Researcher: The target is the helix-turn-helix type 11 domain-containing protein from Marinifilum.

Target sequence: MNYEEFLKRMIYLKELIEKERTGTPEELANKLHISKSSVYRSINLLKNVGIPVDYSRAKGSYYLKKKKD

Starting antibody Fv: VH: QVQLVQSGAEVKKPGASVKVSCKASGYDFTFSVIHWVRQAPGQGLEWVGYIFPAIGLTFYAQKFRGRVTMTRDTSISTAYMELSRLRSDDTAVYYCARWYVTYEESYMDYWGRGTLVTVSS VL: QAVLTQPPSVSGAPGQRVTISCTGSSSNIGAGNDWHWYQQLPGTAPKLLIYGNNKRPSGVPDRFSGSKSGTSASLAITGLQAEDEADYYCQSDDNLSGSPVFGGGTQLTVL

Computed backbone of the complex, before any changes:
Amino acid sequence: MNYEEFLKRMIYLKELIEKERTGTPEELANKLHISKSSVYRSINLLKNVGIPVDYSRAKGSYYLKKKKD
Amino acid sequence: QVQLVQSGAEVKKPGASVKVSCKASGYDFTFSVIHWVRQAPGQGLEWVGYIFPAIGLTFYAQKFRGRVTMTRDTSISTAYMELSRLRSDDTAVYYCARWYVTYEESYMDYWGRGTLVTVSS
Amino acid sequence: QAVLTQPPSVSGAPGQRVTISCTGSSSNIGAGNDWHWYQQLPGTAPKLLIYGNNKRPSGVPDRFSGSKSGTSASLAITGLQAEDEADYYCQSDDNLSGSPVFGGGTQLTVL
């Protein structure tokens, strides 16, 4: 994998999450041109670097959880 | 408002090392790439490399591999570039620039004011 | 390694139109490459002028425009003004390495 392509995808994914515009995991996979399994791995990578990502069935999107101090 | 504030000018002797800092504010430093670009007096822009602060991933121009090290301290939103075994032709202004990325495109949208590094005997 | 060639200098009178060309090597610069332009006023850092071939950031007047054709890009400045006197750099990416590549720069003089 080209490092540039990886970086572009991860930065774009985080932006979609911030705006709550990812859609469902399947819709997100289509947006990113990757498998659903790769979506889950990408979300887990964000969690591993401390980004507080969760999924909302009501919104049909991933979102950032509010941080406590 | 995005700002990139760089450390002050440096004067070094050949063979020494220099470490330039770039403090970011007004955006998510951790998840945004910082490029380093230099400009020798009267010359054009030359890309040195980049760092992705979230994981410390670096990529250096071939010309600088073995002499440049890019690091960061996410707790103070600061990127660093260290250049070793300095030569007189390393005299340049060193800029940091934020890499803005969308689905379709990427470009360097905000630049620091630059840090002059002078290498002389 | 990719090379982006710009004319070293261009000049024009106030109110005129000038263009600055930028030509990439065909082996490392493809027709699908995106092009960006930076303005560097004397004594200052570069400032983004055009991105994504032809898009202007907020605050850049519409008399600045960009285009691409094949492995080349062009910056056009219409209604030339004294404050446009600066150095202009094109930038694209080397398709082999993925690294950013800058042109050598063009000095614009307003007569």

Modeller: All structures and binding effects discussed here are computed predictions rather than measurements.

Researcher: Numbering each chain sequentially, how does a candidate with heavy Phe31Trp and Phe52Trp fare?

Modeller: The starting design has no reliable pose, so neither phenylalanine has known contacts. The pair is disfavored by the calculation. The candidate cannot be placed reliably either, leaving the reason open, and the start stays best.

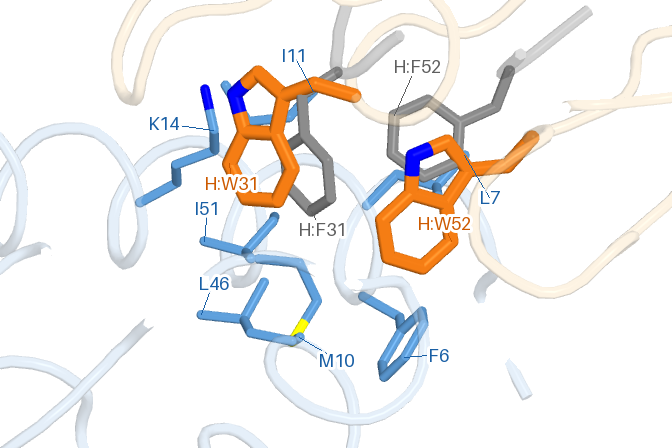
Heavy Phe31Trp and Phe52Trp, with old side chains gray, new ones orange, and target residues, including Leu7, Met10 and Ile11, blue. Each close-up shows one of several predicted models, with close polar atoms joined by dashes; a bond that most other predictions lack is treated as absent in the text.

Researcher: What about heavy Ile55Phe with Val101Leu?

Modeller: Again the old contacts are unknown. The calculation strongly favors this pair, which becomes the best design so far. Heavy Phe55, in CDR-H2, rests on target Phe6, Met10, Leu45 and Val49, while heavy Leu101, in CDR-H3, meets target Leu7, Lys8 and Ile11. Larger nonpolar side chains probably cover this helical surface better, though neither change can be credited alone.

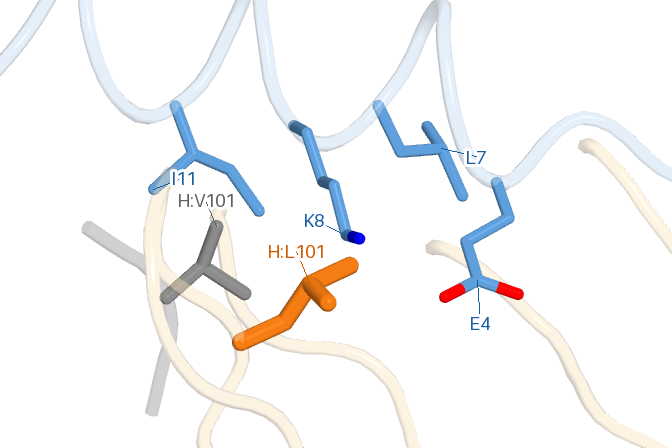
Heavy Val101Leu beside target Glu4, Leu7, Lys8 and Ile11.

Researcher: Building on that, what do heavy Tyr50Arg and Tyr103Lys do?

Modeller: Heavy Tyr50 hydrogen-bonds to target Asn2 and the Tyr3 backbone, and touches Leu7. Heavy Tyr103 lies against target Lys8, Arg9 and Tyr12. Replacing both is strongly disfavored. Heavy Arg50 touches only target Tyr3, heavy Lys103 keeps only target Tyr12, and heavy Phe59 loses target Met1 and Asn2. Lost hydrogen bonds and ring packing are plausible costs, so the tyrosines stay.

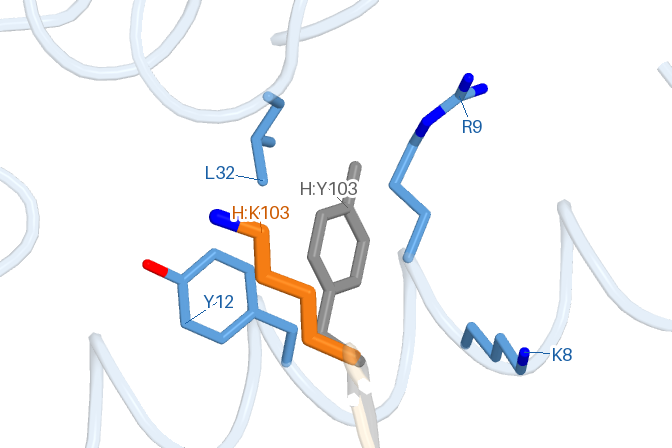
Heavy Tyr103Lys with target Lys8, Arg9 and Tyr12.

Researcher: And heavy Trp99Pro?

Modeller: This CDR-H3 tryptophan leans on target Glu4. Proline is strongly disfavored by the calculation, and no dependable pose remains. It removes the aromatic surface and restricts the backbone, which may distort the loop.

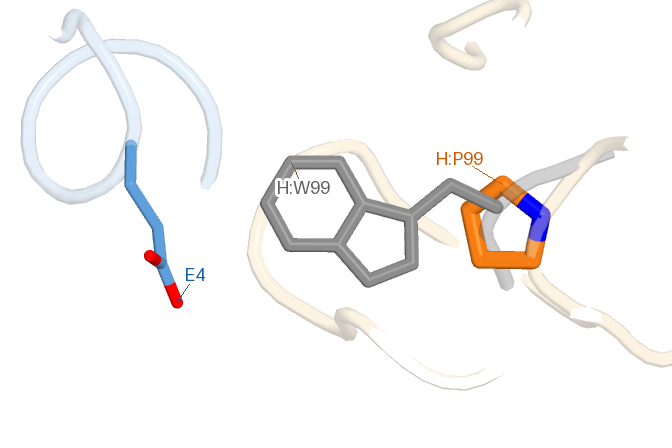
Heavy Trp99Pro, laid onto the earlier design's pose, near target Glu4.

Researcher: What happens with light Ser97Arg?

Modeller: This CDR-L3 serine only grazes target Asn2. The calculation is essentially indifferent, so serine is kept. Arginine finds no lasting contact, suggesting that this side chain contributes little.

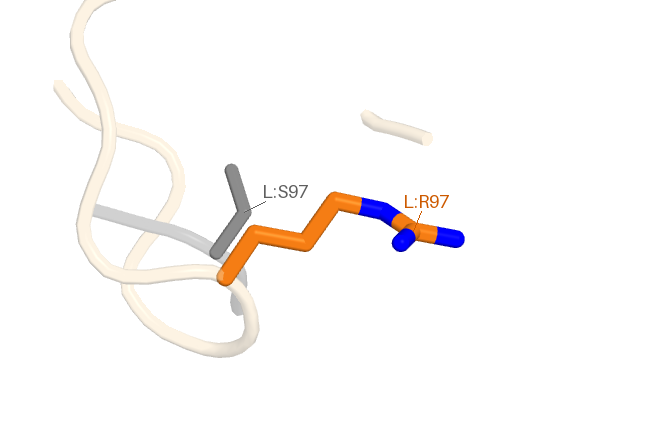
Light Ser97Arg, with no target residue close enough to draw.

Researcher: How about heavy Phe31Trp by itself?

Modeller: Heavy Phe31, in CDR-H1, sits among target Met10, Ile11, Lys14, Leu46 and Ile51. The change is disfavored. Tryptophan reaches the same residues, but heavy Phe55 loses target Leu45, so the bigger ring may disturb neighboring packing.

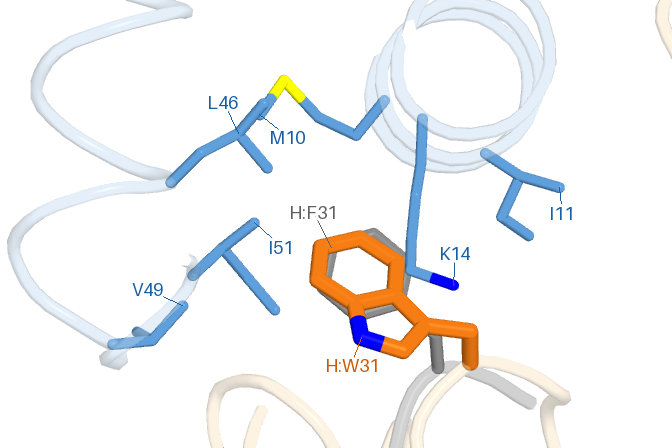
Heavy Phe31Trp among target Met10, Ile11, Lys14, Leu46 and Ile51.

Researcher: And heavy Phe52Thr?

Modeller: That CDR-H2 ring covers target Leu7 and Ile11. The calculation strongly disfavors threonine and gives no trustworthy placement. A small polar side chain probably cannot cover this nonpolar stretch of helix.

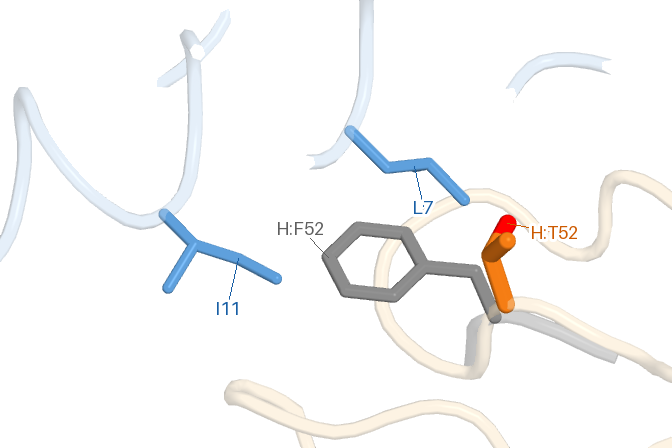
Heavy Phe52Thr, laid onto the earlier design's pose, beside target Leu7 and Ile11.

Researcher: What comes of heavy Leu101Gly with Thr102Asn?

Modeller: Heavy Leu101 contacts target Leu7, Lys8 and Ile11, whereas heavy Thr102 just brushes target Lys8. This candidate is strongly disfavored, and its pose becomes uncertain. Glycine likely sacrifices packing and loosens the loop, but the asparagine's share cannot be separated.

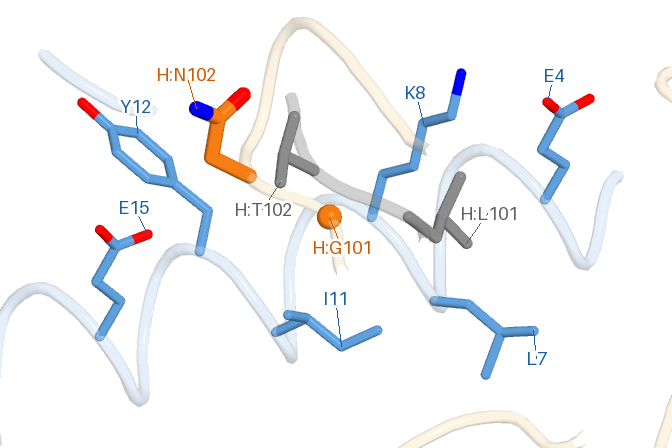
Heavy Leu101Gly and Thr102Asn near target Leu7, Lys8, Ile11 and Tyr12.

Researcher: How does heavy Phe55Asp compare?

Modeller: The phenylalanine nestles against target Phe6, Met10, Leu45 and Val49. Aspartate is strongly disfavored by the calculation, with no convincing pose. Burying a charge on such a hydrophobic patch would be costly, which likely explains it.

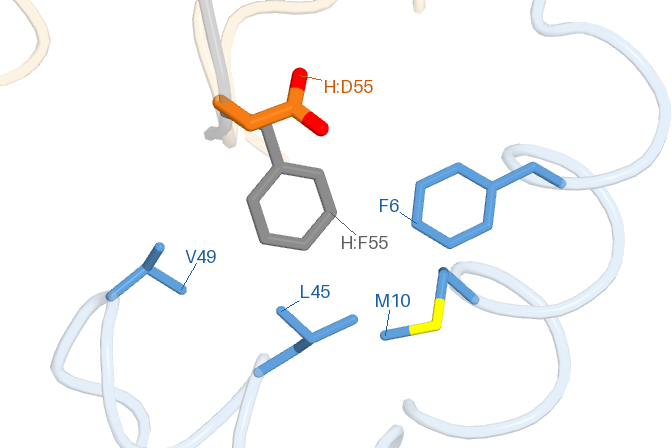
Heavy Phe55Asp, laid onto the earlier design's pose, with target Phe6, Met10, Leu45 and Val49.

Researcher: What about light Asp93Lys?

Modeller: This CDR-L3 aspartate has no consistent contact with the target. Lysine is favored and joins the best design so far. It forms a salt bridge with target Glu4, so the gain plausibly comes from a longer side chain bringing a complementary charge within reach.

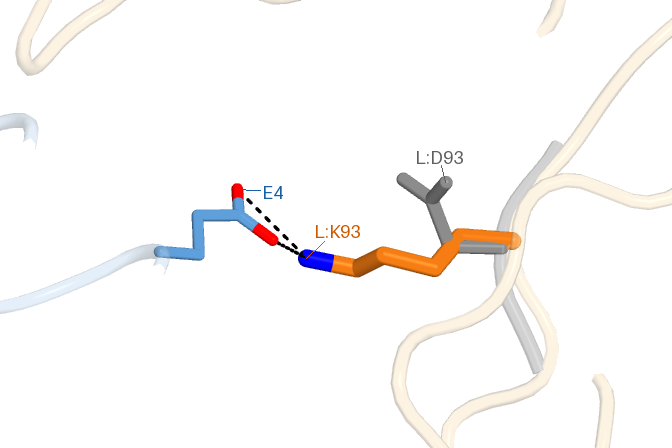
Light Asp93Lys beside target Glu4.

Researcher: From there, what does heavy Leu57Phe do?

Modeller: The leucine, in CDR-H2, lies against target Tyr3 and Phe6. The calculation strongly disfavors the change. Phenylalanine touches the same residues, so the contacts do not explain the drop.

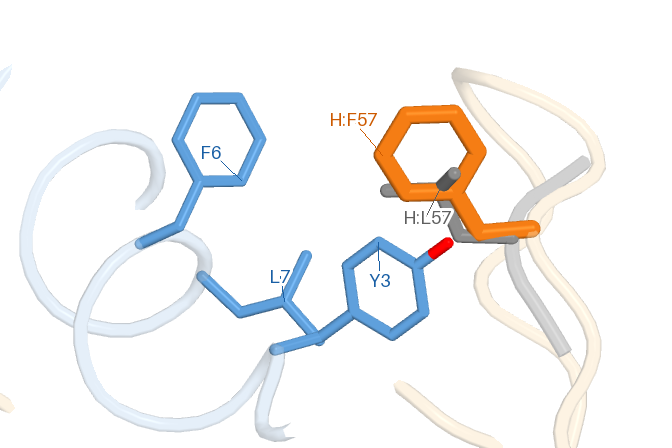
Heavy Leu57Phe with target Tyr3, Phe6 and Leu7.

Researcher: And heavy Phe31Trp combined with Phe52Leu?

Modeller: Heavy Phe31 meets target Met10, Ile11, Lys14, Leu46 and Ile51, and heavy Phe52 meets target Leu7 and Ile11. The combination is strongly disfavored and cannot be positioned with confidence. This tryptophan is already disfavored alone in an earlier background. Losing the ring at heavy 52 may add to the cost, though no candidate isolates that leucine.

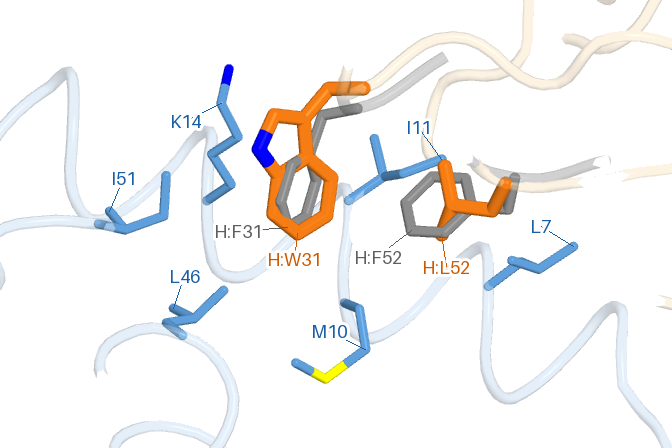
Heavy Phe31Trp and Phe52Leu near target Leu7, Met10, Ile11 and Lys14.

Researcher: How do heavy Tyr103Ala and light Gly98Thr fare together?

Modeller: Here the tyrosine rests on target Lys8 and Tyr12, while the glycine skims target Asn2 and Glu4. The pair is disfavored, and neither change is kept. Light Thr98 touches target Asn2 and hydrogen-bonds to it through backbone and side chain, but heavy Ala103 has no stable contact. The lost ring packing may outweigh the new bonds.

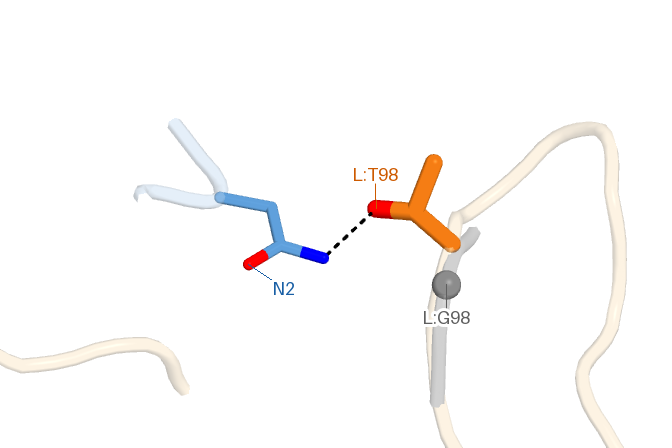
Light Gly98Thr beside target Asn2.

Researcher: What happens with heavy Leu101Trp?

Modeller: The leucine still sits on target Leu7, Lys8 and Ile11. Tryptophan comes out about level, so leucine stays. The new ring trades target Ile11 for Glu4, heavy Phe55 gains target Leu7, and heavy Trp99 loses target Glu4. These gains and losses seem to cancel.

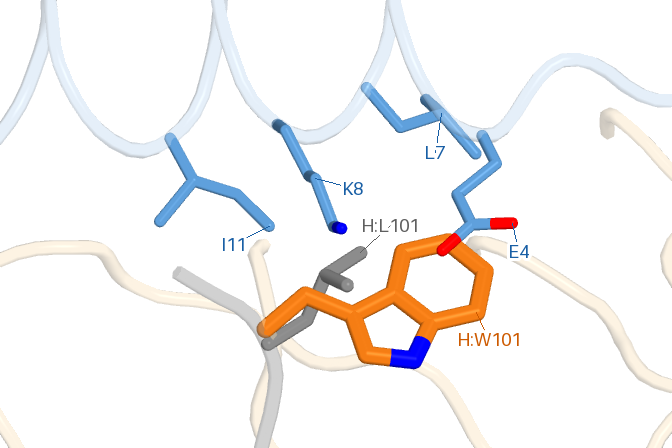
Heavy Leu101Trp with target Glu4, Leu7, Lys8 and Ile11.

Researcher: And heavy Ser106Arg?

Modeller: This CDR-H3 serine makes only glancing contact with target Glu4. Arginine is disfavored by the calculation. It lies against that glutamate and forms a salt bridge, and the light Gly98 backbone gains a hydrogen bond to target Asn2. However, the arginine also comes close to target Lys8, and repulsion may outweigh those additions.

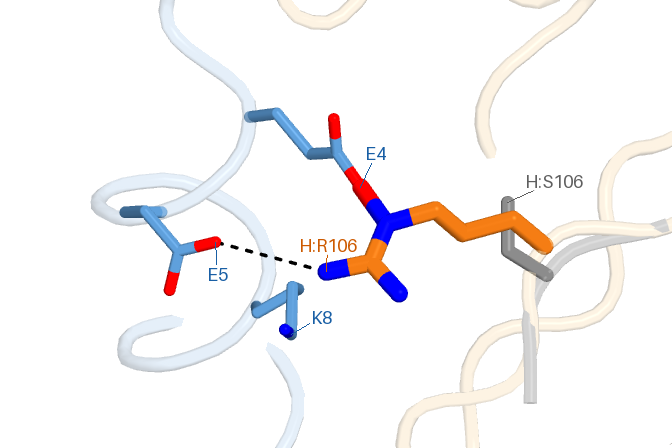
Heavy Ser106Arg near target Glu4, Glu5 and Lys8.

Researcher: What about heavy Trp99Tyr?

Modeller: The tryptophan presses against target Glu4. The calculation favors tyrosine, making this the best design so far. Tyrosine keeps that contact and adds a hydrogen bond to the glutamate. Heavy Leu101 now reaches target Glu4 too, and the backbones of light Ser97 and Gly98 hydrogen-bond to target Asn2. A smaller ring with a hydroxyl may let both loops settle closer.

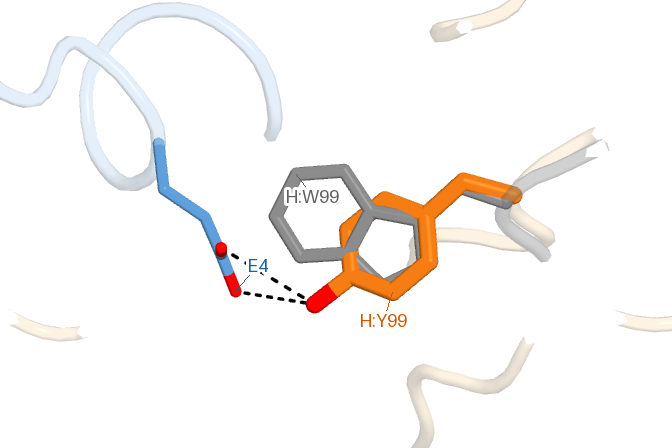
Heavy Trp99Tyr beside target Glu4.

Researcher: How does heavy Tyr99Asn compare with that?

Modeller: The tyrosine offers target Glu4 both packing and a hydrogen bond. Asparagine is strongly disfavored. It holds no steady contact, and heavy Leu101 also loses target Glu4. A like-charge approach between heavy Asp28 and target Glu18 disappears, without making up the difference. Asparagine is probably too short to replace the ring.

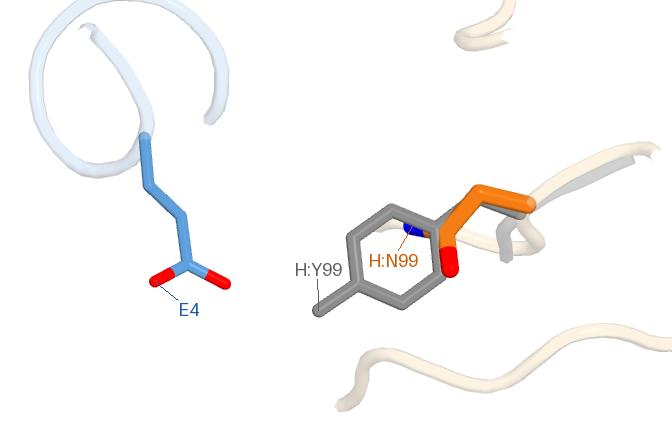
Heavy Tyr99Asn beside target Glu4.

Researcher: Which design ranks highest overall?

Modeller: The one carrying heavy Ile55Phe, Trp99Tyr and Val101Leu with light Asp93Lys. It is strongly favored over the start, and its interface is predicted with confidence.

Its sequence: VH: QVQLVQSGAEVKKPGASVKVSCKASGYDFTFSVIHWVRQAPGQGLEWVGYIFPAFGLTFYAQKFRGRVTMTRDTSISTAYMELSRLRSDDTAVYYCARYYLTYEESYMDYWGRGTLVTVSS VL: QAVLTQPPSVSGAPGQRVTISCTGSSSNIGAGNDWHWYQQLPGTAPKLLIYGNNKRPSGVPDRFSGSKSGTSASLAITGLQAEDEADYYCQSKDNLSGSPVFGGGTQLTVL

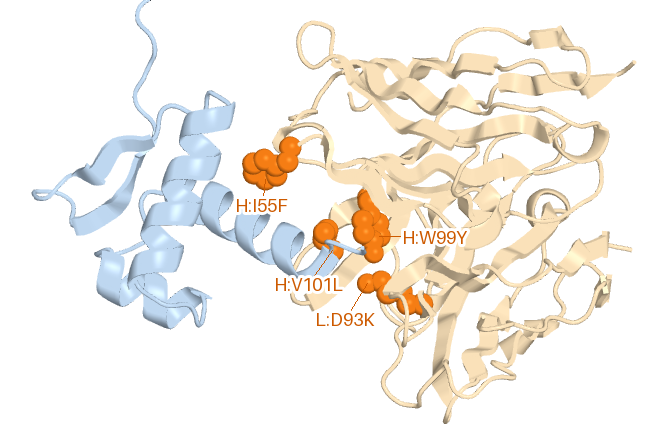
The whole final complex, with the target pale blue, the binder pale orange, and side chains that differ from the start as orange spheres.

Researcher: What does this target want from a binder?

Modeller: The predictions favor well-fitted nonpolar cover over target Phe6, Leu7, Met10, Ile11 and the patch around Leu45. Phenylalanines at heavy 31, 52 and 55 supply it, along with leucines at heavy 57 and 101, although the latter position tolerates tryptophan. Heavy Tyr103 extends the packing to target Lys8, Arg9 and Tyr12.

Near the target's N-terminus, they favor polar partners: heavy Tyr99 and light Lys93 for target Glu4, and heavy Tyr50 and the light CDR-L3 backbone for target Asn2.

They disfavor small polar or charged replacements at heavy 52 and 55, proline or asparagine at heavy 99, and extra bulk at heavy 31 or 57. Paired changes that strip heavy 50, 101 or 103 of their packing also rank lower. Arginine at heavy 106 is disfavored despite its salt bridge, so an added contact does not by itself ensure better predicted binding.